# Design review of a minibinder against a bacterial transposase

The binder covers a mostly helical surface of a bacterial transposase, where leucines and aromatic side chains lie among charged and polar residues, with a short loop alongside. It is a 76-residue minibinder that meets this surface mainly through its first two helices.

Target sequence: MPDVKPPSTGTEGVVDLHGARRARRLDLYRSRLNERLQATRANLVTLYEGGTLFTPDGTKRGRSLLKALQLLQRAGTRMEELSGTGLLPAPRASERIDALYDEVDGLFTRCDRLTGRGTASVARLPRN

Starting binder: SSRKDKIIEKLLKLFPNASDSGLEVIIVAIVSVSKGDSPEEIAKKIKKAASNRDKESVELAEEIFDIVAEEFKKSQ

Predicted starting complex, target first:
């Protein structure tokens, strides 16, 4: 007997605020991940096409951008796990979900440090 | 899409131990893949990037080409 509950057509009159919040949070994090992926890949293209890759500063920048891409791929893997865990009502599921979001936030922070994202409050000087 | 992502994933496994010379070959490959270049264009660009460089860069270029060729063969 299929014990997969039918789609919750019978509960549309009672708003599932937990489900809606979880879906919105996941969509927000997907957007944040995609923004960072696109920006980092674009920065690599600019570095290569700008002709500065083969300089000491360009090589250092290139290493930082590649590390950032690795961190973002890892965040994507955590996001896939988040997509799979949202329906389990156990305390372990809640703790796992919180831990996954914490890990993704940490990966974004490390990525931002590597790429210089969000440093607009500090006057920028040209790099050698 | 999926082929690009798979190739880039494999290329990113190569960079942690690469010298600066090898790093440049890896970056050229990732950029070329991201732009949707054909396997022939990718090979041309990584060969050019490895040209007149050390043995590591030449070996990386060969490994990268093998990765690219295999993923294009799977995707048909």
């Amino acid at each position: 007997m299929p014990d997969v509950k039918p789609p919750s057509t019978g509960t549309e009159g009672v708003v599932d605020l937990h489900g809606a919040r979880r879906a919105r949070r996941l969509d927000l994090y997907r957007s944040r991940l995609n923004e960072r992926l696109q920006a980092t890949r674009a920065n690599l293209v600019t570095l290569y096409e700008g002709g500065t890759l083969f300089t000491p500063d360009g090589t250092k920048r290139g290493r930082s951008l590649l590390k950032a891409l690795q961190l973002l791929q890892r965040a994507g893997t955590r996001m896939e796990e988040l997509s799979g865990t949202g329906l389990l009502p156990a305390p372990r599921a809640s703790e796992r979900i919180d831990a996954l979001y914490d890990e993704v936030d940490g990966l974004f922070t490390r990525c931002d440090r590597l790429t210089g994202r969000g440093t607009a409050s500090v006057a920028r000087l040209p790099r050698n | 899409s999926s082929r690009k992502d798979k190739i880039i994933e494999k290329l990113l496994k190569l960079f942690p131990n690469a010298s600066d010379s090898g790093l440049e070959v890896i970056i050229v490959a990732i950029v070329s893949v991201s732009k949707g270049d054909s396997p022939e264009e990718i090979a041309k660009k990584i060969k050019k990037a490895a040209s007149n460089r050390d043995k590591e860069s030449v070996e990386l270029a060969e490994e990268i080409f093998d990765i690219v060729a295999e993923e294009f063969k799977k995707s048909q």

All structures and binding outcomes here are computed, not measured. Each variant mutates the template, meaning the best binder so far.

1. Glutamate 9 goes to aspartate and leucine 12 to phenylalanine, both in helix 1. Glu9 grazes target Gln73, while Leu12 rests against target Leu66, Leu69 and Gln70. The interface is predicted to be far less stable. Asp9 meets target Gln73, and Phe12 shifts toward that glutamine and leaves Leu66. Binder Asp5 also loses its salt bridge to target Arg41. The ring may fit poorly, though either mutation could be responsible.

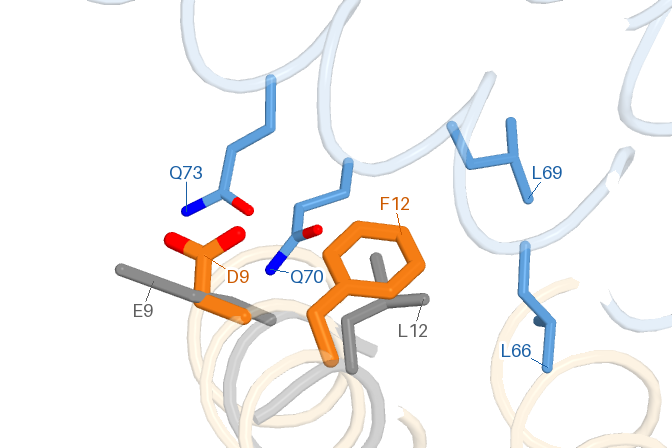
Leucine 12 to phenylalanine and glutamate 9 to aspartate, with old side chains gray, new ones orange, and target Leu66, Leu69, Gln70 and Gln73 blue. In every panel, a dashed line is a polar contact in that particular model; the description keeps to bonds found in a majority of the models.

2. Isoleucine 27 goes to tryptophan and arginine 53 to valine. Ile27, in helix 2, sits among target Leu44, Leu53, Gly62 and Leu66, and the binder's loop residue Arg53 leans on target Phe54. My read is a large predicted loss in affinity. The binder cannot be placed reliably, so its new contacts are unknown. Tryptophan may be too bulky here, but its effect is not isolated.

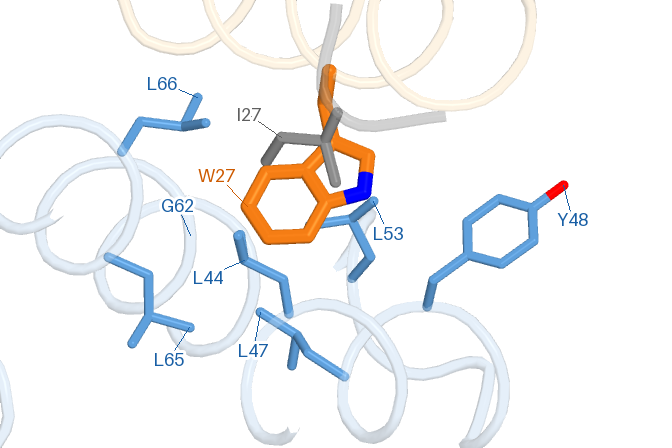
Isoleucine 27 to tryptophan among target residues including Leu44, Leu53, Gly62 and Leu66.

3. Leucine 23, which contacts target Thr59, Arg63 and Leu66 from helix 2, goes to phenylalanine. Interaction with the target is expected to be disfavoured. The ring adds target Gly62, but binder Asp20 slips off target Thr59 and binder Ile27 off target Leu44. The extra bulk probably displaces its neighbours.

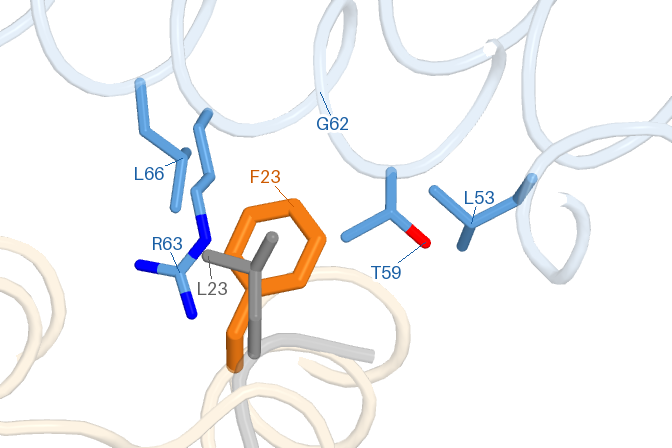
Leucine 23 to phenylalanine beside target Leu53, Thr59, Gly62, Arg63 and Leu66.

4. Alanine 18 goes to leucine and arginine 53 to valine, both in loops. The Ala18 backbone hydrogen-bonds to target Arg63, and Arg53 lies against target Phe54. The variant is modelled to bind less strongly than the template. Leu18 only brushes Arg63, without the hydrogen bond, and Val53 has no steady partner. Either loss could account for the decline.

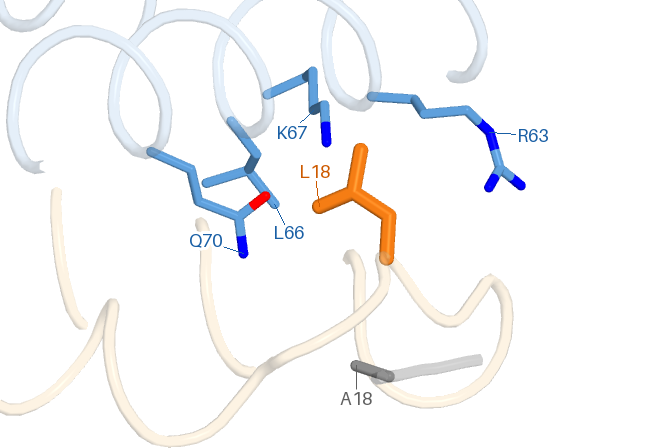
Alanine 18 to leucine near target Arg63, with the old binder laid onto the new pose.

5. Phenylalanine 15, lying across target Leu66, Lys67 and Gln70 from helix 1, goes to isoleucine. The computed outcome is negative for binding. Ile15 no longer reaches Lys67. Despite some new contacts elsewhere, binder Leu12 leaves target Leu66 and binder Ala18 loses its hydrogen bond. The broad ring may help seat this whole stretch.

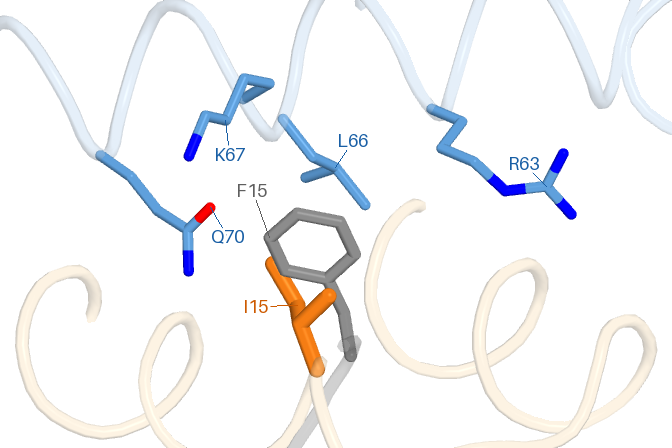
Phenylalanine 15 to isoleucine facing target Arg63, Leu66, Lys67 and Gln70.

6. Valine 31, set against target Leu44, Val45 and Tyr48 from helix 2, goes to phenylalanine. The binder is now predicted to bind less readily. Phe31 keeps those partners, but binder Asp5 loses its salt bridge and binder Leu23 leaves target Thr59 and Leu66. The larger side chain may prop the surfaces apart.

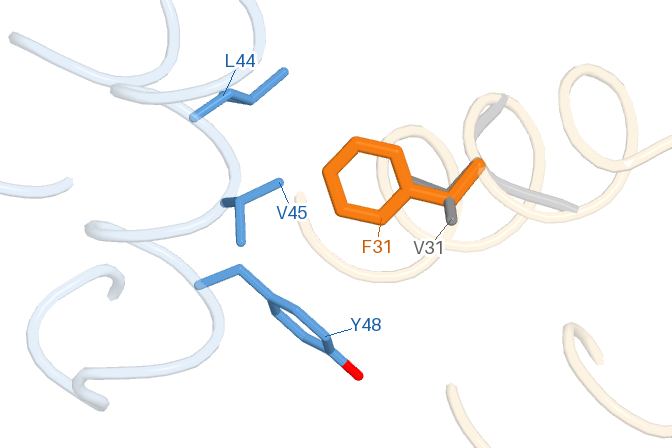
Valine 31 to phenylalanine at target Leu44, Val45 and Tyr48, with the old binder laid onto the new pose.

7. Glutamate 9 goes to serine and glutamate 24 to alanine. Glu9 skims target Gln73, while Glu24, in helix 2, contacts target Leu53 and Phe54 and hydrogen-bonds to Thr59. The modelled interface is more stable, and this variant becomes the template. Ser9 hydrogen-bonds to Gln73, and Ala24 keeps both hydrophobic partners, though binder Leu12 loses its backbone hydrogen bond to target Gln70. The gain could come from the serine's new bond, from removing a charge beside a nonpolar patch, or from both.

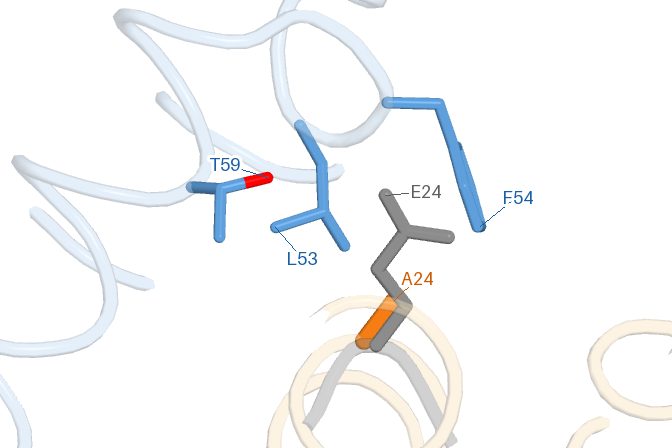
Glutamate 24 to alanine beside target Leu53, Phe54 and Thr59.

8. Proline 16 and alanine 24 both go to valine. Pro16, in helix 1, lightly touches target Gln70, and Ala24 meets target Leu53 and Phe54. I read the prediction as a loss in affinity. The contacts are unchanged and do not explain it. Crowding at position 24 or the loss of proline's rigidity might contribute.

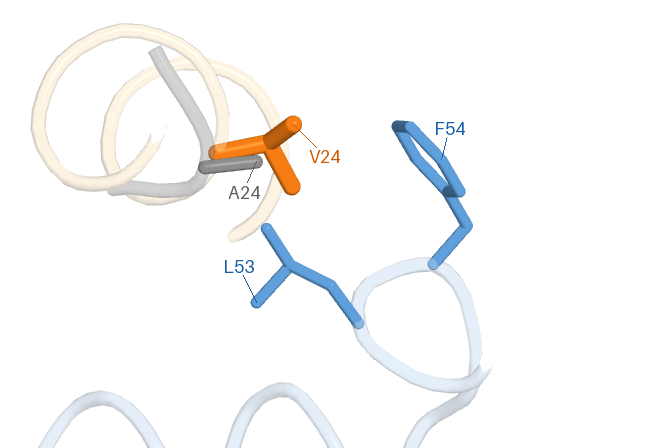
Alanine 24 to valine against target Leu53 and Phe54.

9. Leucine 12, which in this template contacts target Leu66, Leu69 and Gln73, goes to histidine. Interaction is expected to be strongly disfavoured. His12 touches only target Gln70 and Gln73, leaving both leucines. A polar ring seems a poor match for that hydrophobic patch, and the nonpolar ring in variant 1 suggests that shape may matter too.

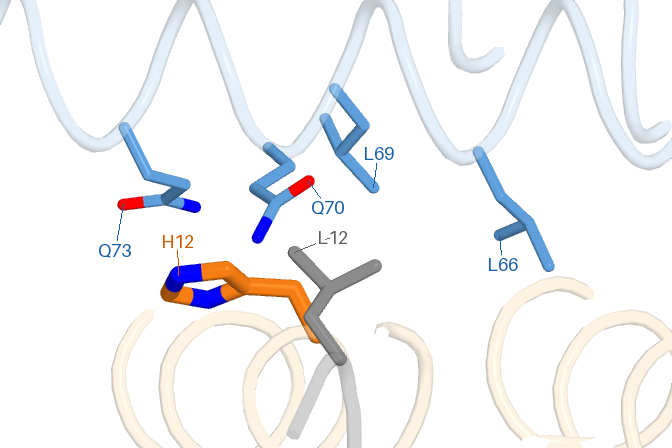
Leucine 12 to histidine near target Leu66, Leu69, Gln70 and Gln73.

10. Arginine 53, resting on target Phe54, goes to glutamine. The variant is predicted to bind about as strongly as the template, which stays. Gln53 makes only a glancing contact with Phe54, so close packing here probably contributes little.

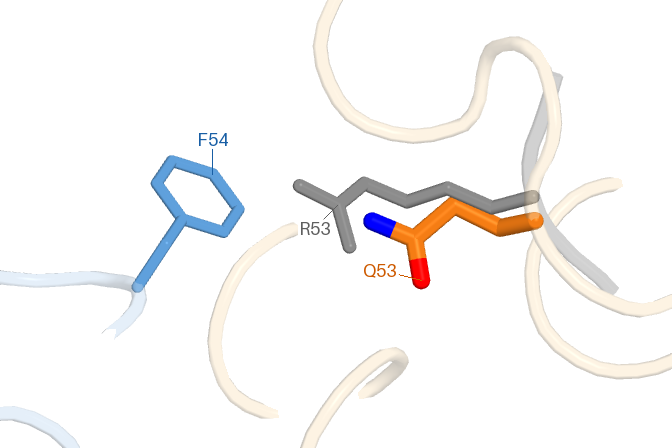
Arginine 53 to glutamine beside target Phe54.

11. Serine 19, a loop residue just within reach of target Arg63, goes to isoleucine. Against the template, the computed result is negative for binding. Ile19 still only grazes Arg63, and binder Leu23 loses target Thr59. The branched side chain may disturb the turn into helix 2 while gaining little burial.

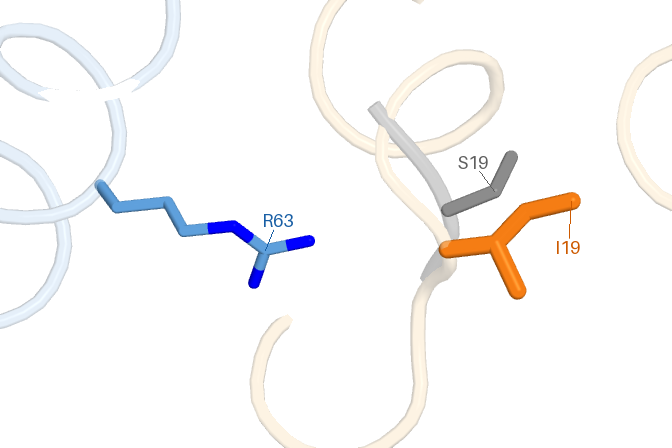
Serine 19 to isoleucine near target Arg63.

12. Leucine 23, in contact with target Thr59, Arg63 and Leu66, goes to methionine. The binder is expected to bind much as before, and the template is kept. Met23 holds those partners and adds target Gly62, while binder Leu12 regains its backbone bond to target Gln70. A flexible chain of similar size can apparently stand in for leucine.

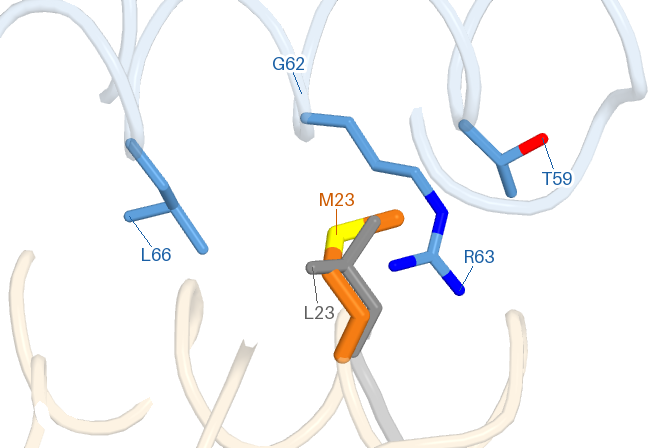
Leucine 23 to methionine among target Thr59, Gly62, Arg63 and Leu66.

13. Proline 16 goes to asparagine and valine 28 to methionine. Pro16 brushes target Gln70, and Val28, in helix 2, sits against target Tyr48. The predicted interface is less stable. Asn16 and the binder's Leu12 backbone gain hydrogen bonds to Gln70, and Met28 keeps Tyr48, but Leu12 leaves target Leu66. The added polar bonds may not repay that lost packing, and neither mutation can be singled out.

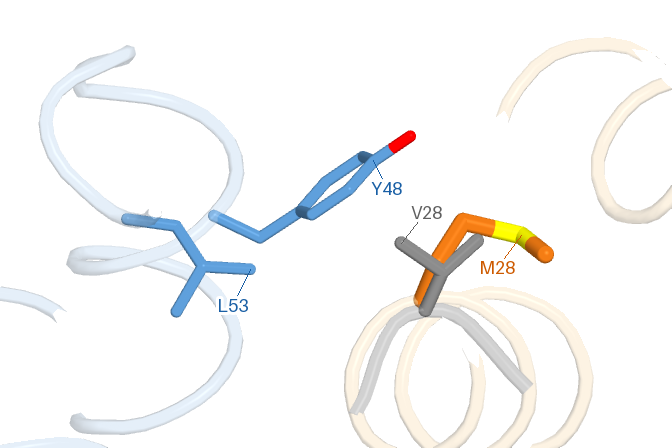
Valine 28 to methionine beside target Tyr48 and Leu53.

14. Leucine 23, touching target Thr59, Arg63 and Leu66, goes to phenylalanine, now alongside binder Ser9 and Ala24. My read is a large loss in computed affinity. The contacts match those of methionine in variant 12, so they do not explain the drop. A rigid ring may cause strain where a flexible chain can adjust.

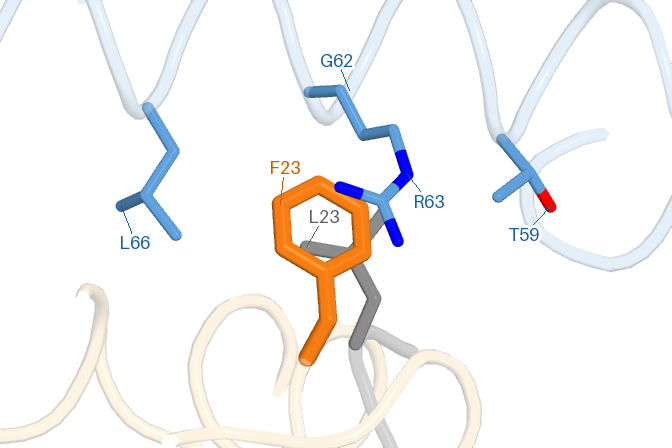
Leucine 23 to phenylalanine facing target Thr59, Gly62, Arg63 and Leu66.

15. Serine 34, which scarcely reaches target Arg41 from helix 2, goes to isoleucine. Interaction is predicted to be favoured, and this variant becomes the template. Ile34 now lies against Arg41, with no contacts lost elsewhere. It probably covers the nonpolar stem of the arginine, which serine is too small and polar to use.

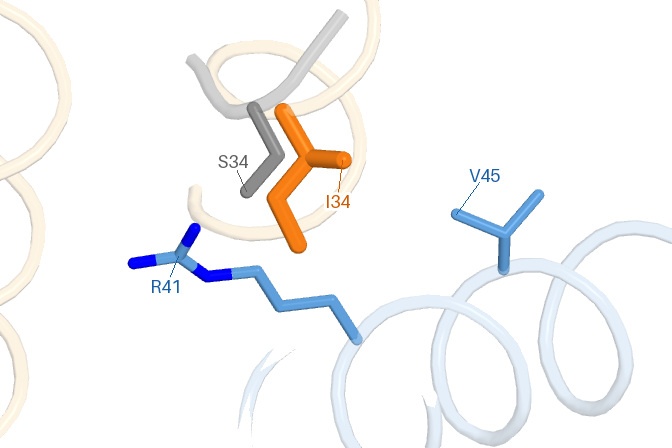
Serine 34 to isoleucine beside target Arg41 and Val45.

16. Isoleucine 8, in marginal contact with target Leu69 and Gln73 from helix 1, goes to threonine. The variant is modelled to bind about as strongly as the template and is not carried forward. Thr8 settles against Leu69, suggesting that this position tolerates a smaller, more polar residue.

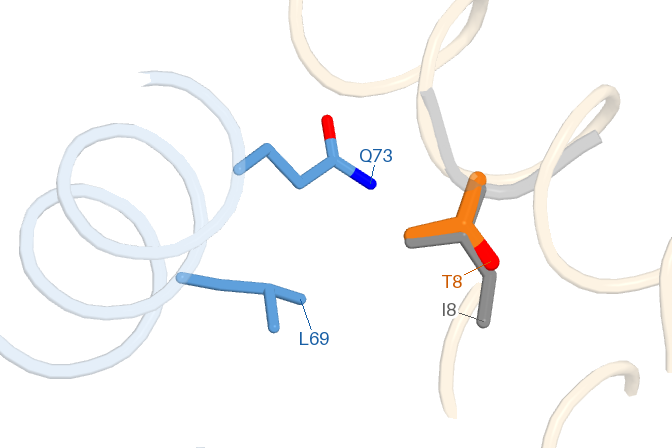
Isoleucine 8 to threonine near target Leu69 and Gln73.

17. Lysine 35, which forms a salt bridge from helix 2 to target Glu49, goes to threonine. The computed outcome is about flat for binding, so the template stands. Thr35 gives up the bridge and just grazes target Val45. The charge pair may be worth little because water competes for both partners.

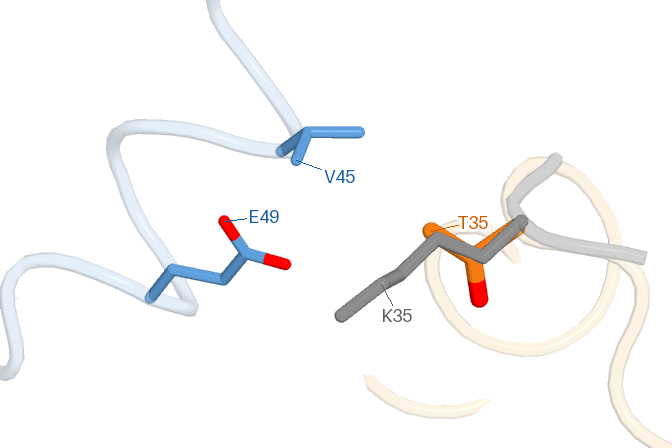
Lysine 35 to threonine near target Val45 and Glu49.

The best design is variant 15, which carries glutamate 9 to serine, glutamate 24 to alanine and serine 34 to isoleucine. It is predicted to bind far better than the starting binder, and its interface is modelled with confidence.

Final binder: SSRKDKIISKLLKLFPNASDSGLAVIIVAIVSVIKGDSPEEIAKKIKKAASNRDKESVELAEEIFDIVAEEFKKSQ

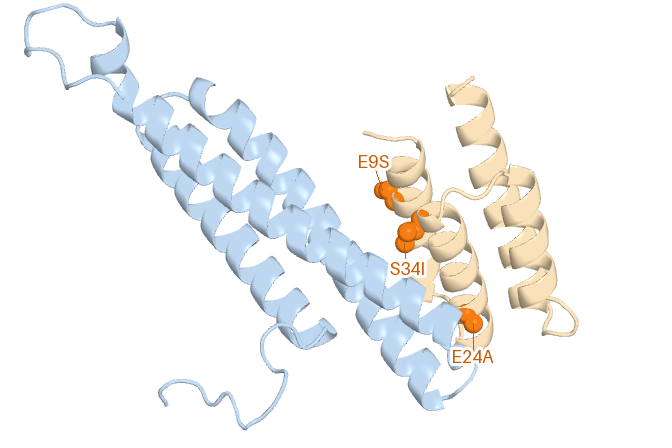
The final complex, with the target pale blue, the binder pale orange and side chains that differ from the start as orange spheres.

The predictions favour a closely fitted hydrophobic face. On binder helix 1, that means leucine at 12 against target Leu66 and Leu69, and phenylalanine at 15 reaching target Lys67. On helix 2, it means leucine or methionine at 23, a compact valine at 31, and isoleucine at 34 against target Arg41. Binder Ile27 and Val28, a small uncharged residue at 24 and a short hydrogen-bonding one at 9 also appear suitable, though the evidence for these comes only from paired mutations.

The favoured design holds target Arg63 through the binder's Ala18 backbone and Asp20 salt bridge, and variants with larger hydrophobic residues at 18 or 19 fare worse. Binder positions 8, 35 and 53 each tolerate a smaller polar residue. Above all, the predictions argue against rings at 12, 23 and 31, and probably at 27, where aliphatic side chains already seem to fill the space the target offers.